Client: How can a small protein hold on to a surface of strands and loops, where oily side chains lie among charges and backbone groups that water already satisfies? The target is UPF0235 protein ENL64_08890, from an Anaerolineae bacterium.

Target sequence: MKTLNWVGEDAFPVWVKPRAGRDQVIGLREGALHVALKSPPVEGRANEALLRFLAEVLEVRPGQVALVSGERSRHKVVRISGLAPEELRRRLEAVLRQVGGGEERHV

Starting minibinder, our first parent sequence: SDEEYYGEGGDNTEEDQKELIRLGKELAKAKTHEEKIAILKKMVAVNKSFQPEWSEALDKAKESGVETFSEFMAIVEEVRRRRAQQ

Modelled complex:
């Protein structure tokens, strides 16, 4: 199934792959957004990199992206505030379409 | 080889995440405030991240008209900001 397992209207699971060659959305994996990050998995650096990256790709302010759970885990839940649920879904679909349309994924 | 992600153990597992998702769906179906609080309590029990903040948010939710996970998380985020200023 290629949809996110939303928690409520504005939170969704994220699966982080650290130490990648670049920050990028890899795709969906088992209902979670699969995200590669250059950042090593140490303390808060990966979390800060993830939130900044998601803010950038979803075109929201950094303060609109919050970590719901998974502070020290690859299995995170992230919440995006300040967007209508329909608009948030549209932006995520656009990001995923860009991945699915080309072979730009790296792991 | 891929290194262990920081904070493994003592934080939410993939199964914890799946349970939170399942409980979120139950929350959306609940009809009464009491049912919603009961489900939120289960979510707080499953969630290992930000425990002091989630527990405090639950106490506040019991005293308010929280109806959705989004509203609960708004309280969680407010609690986290307040504690970060201390």
């Amino acid at each position: 199934m290629k949809t996110l397992n939303w928690v409520g209207e504005d939170a969704f699971p994220v699966w982080v792959k650290p130490r990648a060659g670049r920050d990028q959305v890899i795709g969906l994996r088992e209902g979670a957004l699969h995200v590669a990050l250059k950042s090593p998995p140490v303390e808060g650096r990966a979390n800060e990199a993830l939130l900044r990256f998601l803010a950038e790709v979803l075109e929201v302010r950094p303060g609109q992206v919050a970590l719901v759970s998974g502070e020290r885990s690859r299995h995170k839940v992230v919440r995006i505030s300040g967007l209508a649920p329909e608009e948030l879904r549209r932006r995520l679909e656009a990001v995923l379409r860009q991945v699915g349309g080309g072979e730009e994924r790296h792991v | 080889s891929d290194e262990e992600y920081y904070g493994e153990g003592g934080d939410n597992t993939e199964e914890d995440q799946k349970e939170l998702i399942r409980l979120g769906k139950e929350l959306a179906k609940a009809k009464t405030h009491e049912e919603k609080i009961a489900i939120l309590k289960k979510m707080v029990a499953v969630n290992k991240s930000f425990q002091p903040e989630w527990s405090e948010a639950l106490d506040k939710a019991k005293e308010s008209g929280v109806e959705t996970f989004s509203e609960f998380m708004a309280i969680v985020e407010e609690v986290r900001r307040r504690r970060a200023q201390q």

Consultant: It has to cover the oily parts while replacing the hydrogen bonds it takes from water. Every structure and binding effect here is computed, not measured.

Client: What does p.Met73Ala/p.Arg80Phe do, in the binder's fourth helix?

Consultant: Computed binding goes down sharply. Met73 rests against target Val68 and Arg79, and Arg80 hydrogen-bonds to the target's Leu67 backbone. Alanine offers less surface and phenylalanine's ring cannot make that bond, but the mutant has no reliable placement, and either change could be responsible.

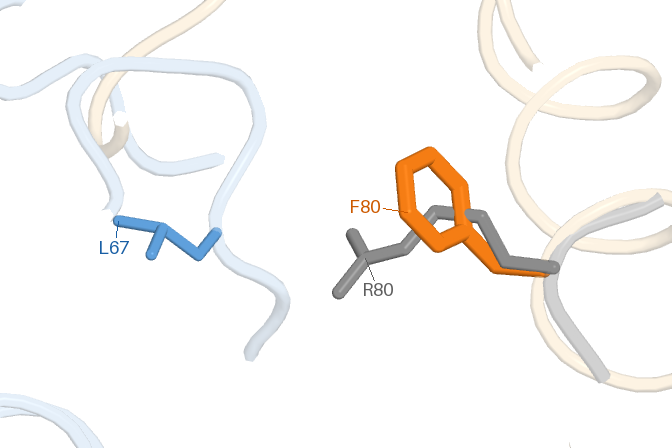
The p.Arg80Phe change near target Leu67, with the mutant overlaid on the parent's pose: old side chain gray, new one orange, target residues blue. Only one of the repeated predictions is pictured each time, with dashes for its possible hydrogen bonds; the text follows the consensus of the predictions, so the two can differ.

Client: And p.Gln17Phe/p.Ser49Ala?

Consultant: It underperforms in silico. In the first helix, Phe17 keeps glutamine's contacts with target Pro13 and His75, loses its hydrogen bond to the Lys76 backbone, and lies against Lys76 and Val77. Loop residue 49, stripped of its hydroxyl, no longer bonds to the backbone of target Gly70 and Glu71.

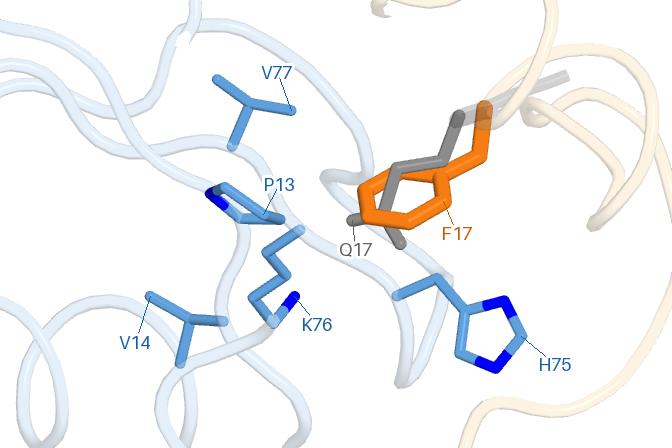
The p.Gln17Phe change among target Pro13, His75, Lys76 and Val77.

Client: What about p.Tyr6Phe/p.Phe69His?

Consultant: This is expected to be a much weaker binder. In the parent sequence, loop residue Tyr6 touches target Pro41, Val42 and Glu43, while Phe69, in the fourth helix, covers target Val7, Ala11 and Val68. Polar histidine may suit that oily patch poorly, though the uncertain pose leaves the cause open.

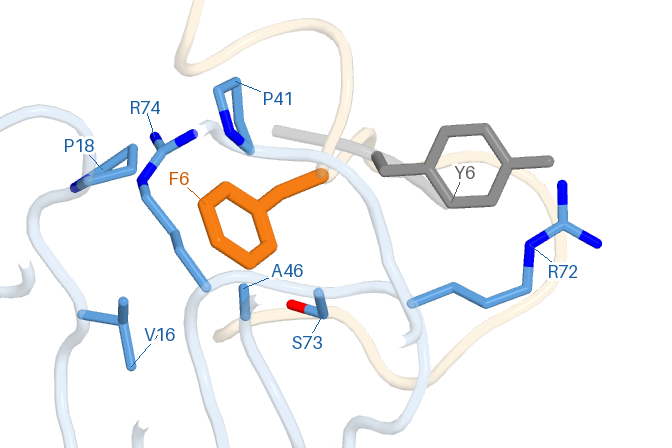
The p.Tyr6Phe change near target Pro41, Arg72 and Arg74.

Client: How does p.Phe50Arg/p.Glu77Trp fare?

Consultant: It is expected to hurt badly. The binder's Phe50 loop covers target Leu67 and Val68, and Glu77, in the fourth helix, forms a salt bridge with target Arg79. The mutant puts charge where a ring was and removes that acid. Both are plausible costs, but no dependable complex emerges to distinguish them.

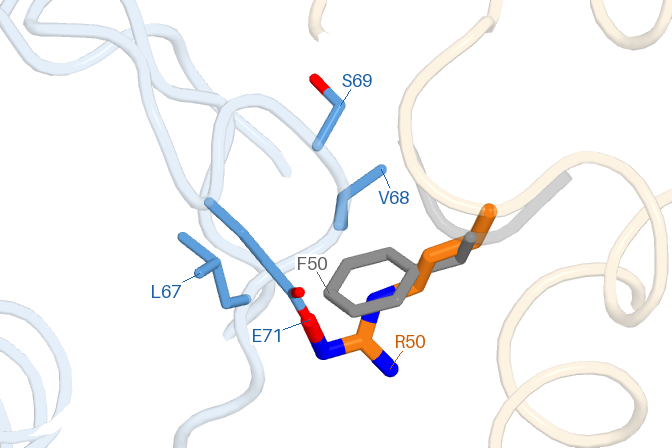
The p.Phe50Arg change beside target Leu67, Val68 and Glu71.

Client: Suppose we take p.Gln17Phe alone.

Consultant: Computed binding holds steady. The ring spreads over target His75, Lys76, Val77 and the nearby loop, perhaps repaying the lost hydrogen bond. That points toward p.Ser49Ala as the liability in the earlier pair. The parent sequence stays.

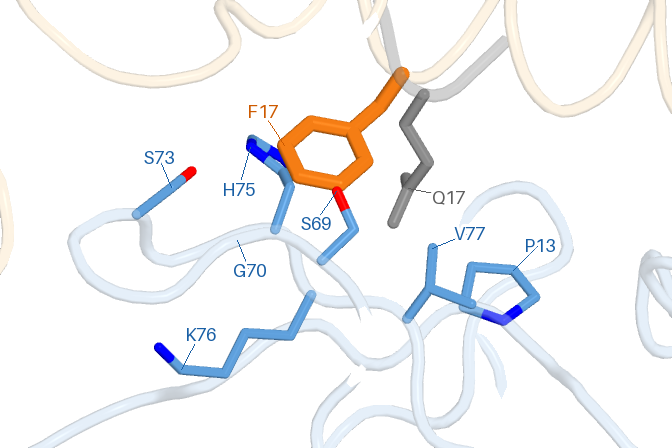
The p.Gln17Phe change with target Ser69, Ser73, His75, Lys76 and Val77.

Client: And p.Gln17Ile/p.Phe69Tyr?

Consultant: Computed binding goes down. Ile17 touches target His75 and Val77 but loses Pro13 and the backbone bond. Tyr69 meets target Val7 and Gly8, leaving Ala11 and Val68. Both give up nonpolar contact, so neither takes the blame alone.

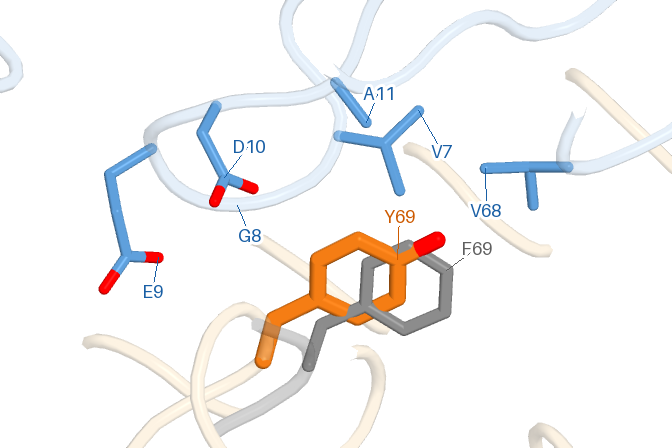
The p.Phe69Tyr change near target Val7, Gly8, Ala11 and Val68.

Client: What happens with p.Ser49Asn/p.Glu77Lys?

Consultant: It underperforms severely in silico, and its position on the target is uncertain. Asparagine may not reproduce serine's short reach to the target backbone, and lysine would face target Arg79 with a like charge.

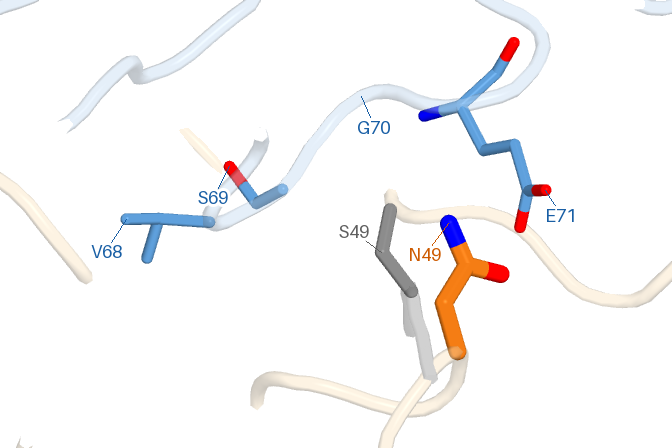
The p.Ser49Asn change beside target Ser69, Gly70 and Glu71.

Client: And p.Glu77Ser?

Consultant: That is expected to hurt. Short, neutral serine only grazes target Arg79, losing the salt bridge and the contact with target Ala66. This isolated change suggests the acid matters, consistent with the tryptophan and lysine mutants.

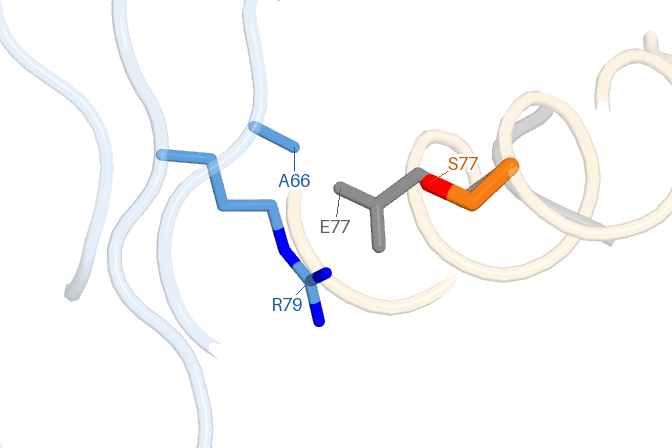
The p.Glu77Ser change with target Ala66 and Arg79.

Client: What of p.Phe69Val/p.Arg80Gly?

Consultant: It performs on a par with the parent sequence in silico and is not adopted. Val69 touches target Val7 and Gly8 but misses Ala11 and Val68, and Gly80 loses the bond to target Leu67. New hydrogen bonds, from binder Asn47 to target Ser69 and binder Ser70 to the target's Glu9 backbone, may compensate.

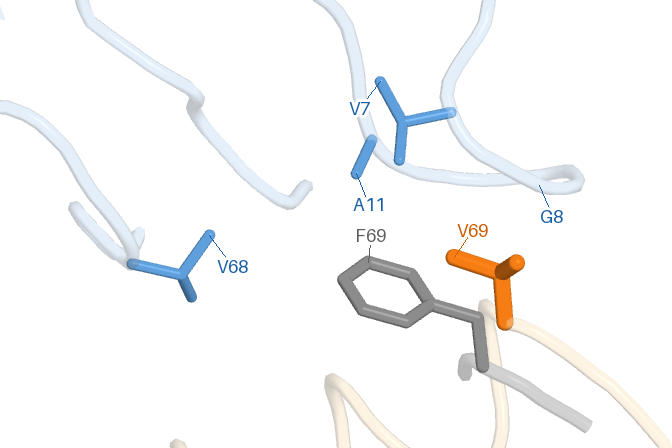
The p.Phe69Val change near target Val7, Gly8, Ala11 and Val68.

Client: How about p.Asp11Glu/p.Leu20Phe?

Consultant: Computed binding is essentially unchanged, so the parent sequence remains. The longer acid in the binder's loop loses aspartate's bonds to the backbone of target Glu71 and Arg72. In the first helix, Phe20 reaches target Val68, Ser69 and Val77, where leucine made little contact. The effects may cancel.

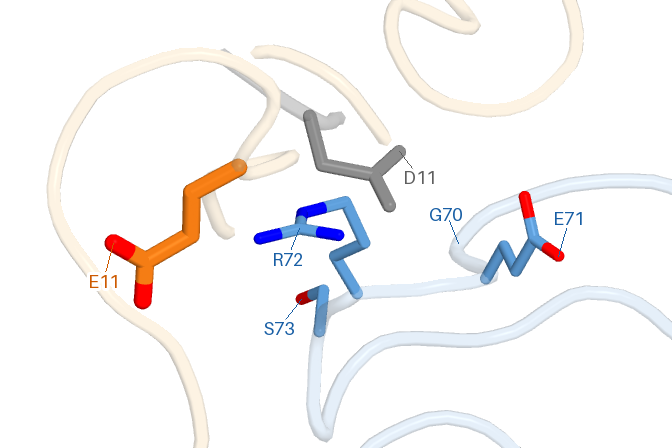
The p.Asp11Glu change beside target Gly70, Glu71, Arg72 and Ser73.

Client: And p.Asn12Glu/p.Gln17Phe?

Consultant: Computed binding goes up, and this becomes the parent sequence. Phe17 lies across target Pro13, His75, Lys76 and Val77. Loop residue Glu12 drops asparagine's bonds to target Ser69 and Ser73, while binder Asn47 gains one to the target's Val68 backbone. Phe17 alone is neutral, so Glu12 apparently contributes, alone or in combination, though its light contacts do not show how.

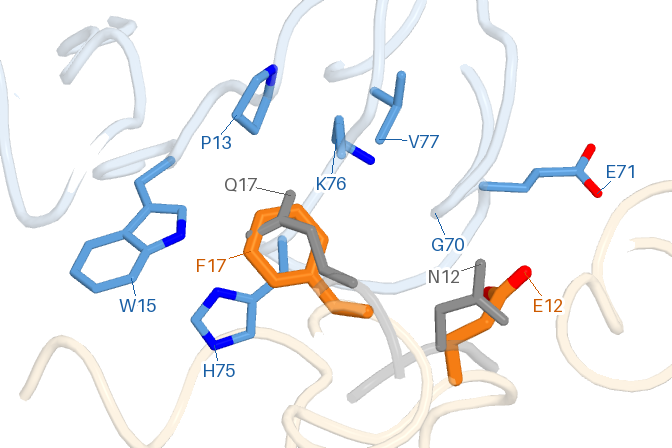
The p.Asn12Glu/p.Gln17Phe changes with target Pro13, Gly70, Glu71, His75 and Val77.

Client: What does p.Phe69Leu do?

Consultant: It is expected to be a far weaker binder. Leucine touches target Val7 and Gly8 but leaves Ala11 and Val68, and binder Glu77 loses its salt bridge to target Arg79. Valine gives up the same local contacts without penalty in a different background, so the missing ring cannot be the whole explanation.

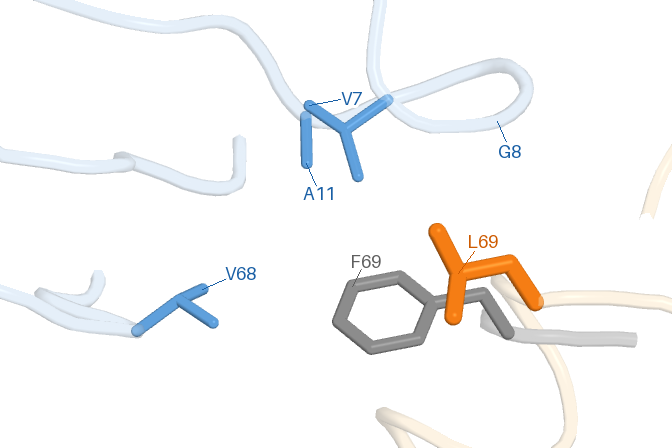
The p.Phe69Leu change near target Val7, Gly8, Ala11 and Val68.

Client: And p.Glu3Met/p.Phe50Val?

Consultant: Computed binding goes down steeply. Near the binder's amino terminus, Met3 brushes target Glu43 and Arg72, where glutamate had no lasting contact. Val50 hardly reaches target Val68, whereas phenylalanine spans Leu67, Val68, Ser69 and Glu71. That lost coverage is the likelier cause, though it is not isolated.

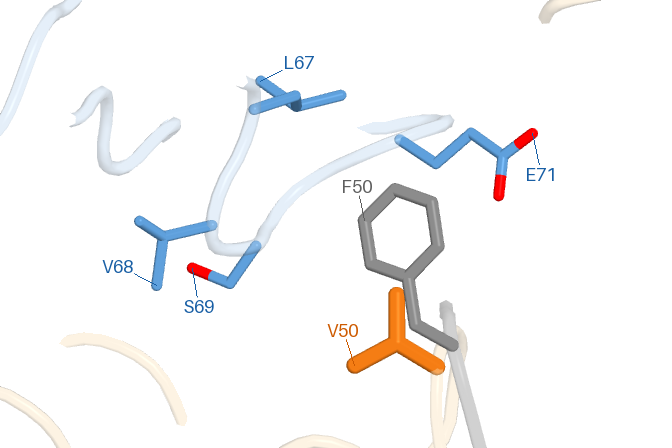
The p.Phe50Val change beside target Leu67, Val68, Ser69 and Glu71.

Client: What about p.Asp59Pro/p.Ala74Glu?

Consultant: It outperforms in silico, and both changes are carried forward. Position 59, in the third helix, makes no lasting target contact before or after. In the fourth helix, Glu74 forms a salt bridge with target Arg79, which alanine only skimmed. A second acid there is an attractive explanation, but proline may contribute indirectly.

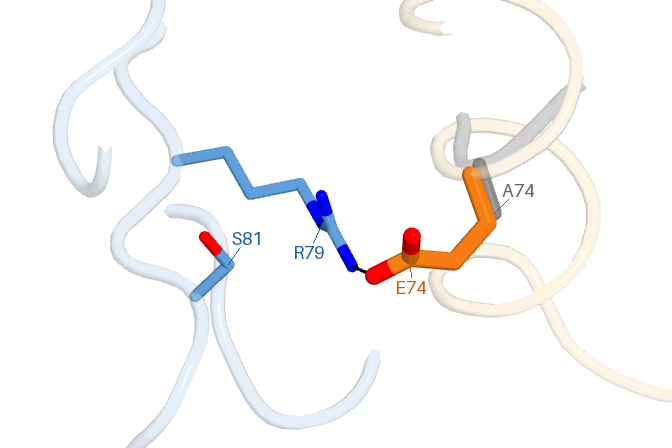
The p.Ala74Glu change with target Arg79 and Ser81.

Client: And p.Trp54Phe, in the third helix?

Consultant: Computed binding stays level. Either ring rests against target Val68, so the smaller seems sufficient, although binder Asn47 loses a hydrogen bond to target Ser69. Tryptophan stays.

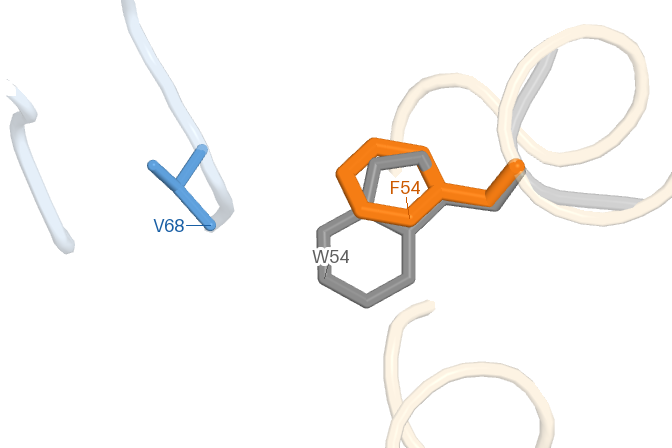
The p.Trp54Phe change against target Val68.

Client: How does p.Pro52Glu fare?

Consultant: It is expected to help, and joins the parent sequence. Neither residue at this third-helix position steadily touches the target. Binder Tyr5 gains contact with target Lys76 and binder Phe50 with target Ser69, while binder Glu12 loses bonds to the backbone of target Glu71 and Arg72. A shift in the binder's shape is possible, but the contacts do not explain the gain.

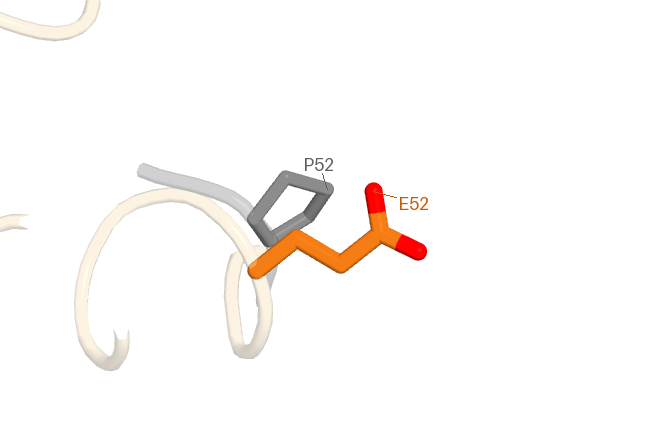
The p.Pro52Glu change, with no target residue close enough to be drawn.

Client: Which design comes out best overall?

Consultant: The one carrying p.Asn12Glu/p.Gln17Phe/p.Pro52Glu/p.Asp59Pro/p.Ala74Glu. It is expected to be a much stronger binder than the start, with a confidently modelled interface.

Final sequence: SDEEYYGEGGDETEEDFKELIRLGKELAKAKTHEEKIAILKKMVAVNKSFQEEWSEALPKAKESGVETFSEFMEIVEEVRRRRAQQ

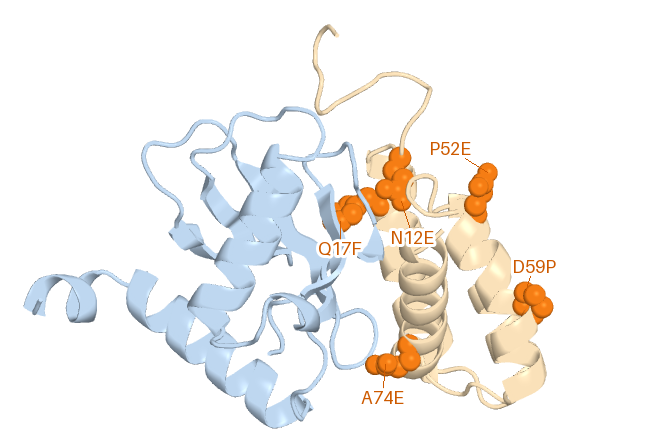
The whole final complex, target pale blue and binder pale orange, with side chains that differ from the start as orange spheres.

Client: So what does this target want?

Consultant: The predictions favor nonpolar cover around target Val68, supplied by binder Phe50, Met73, Phe69 and a ring at 54. They favor acids at binder positions 74 and 77 facing target Arg79, and a small hydrogen-bonding serine at 49 against the backbone of target Gly70 and Glu71. Binder Phe17 fits over target Pro13, His75 and Val77, with a predicted gain when paired with Glu12. Away from the interface, Glu52 is favored for reasons unclear.

They argue against removing the acid at binder position 77 or putting leucine at 69. Less certainly, because those changes come in pairs, they disfavor shrinking or charging Phe50, shrinking Met73, replacing Ser49, and polar rings at 69.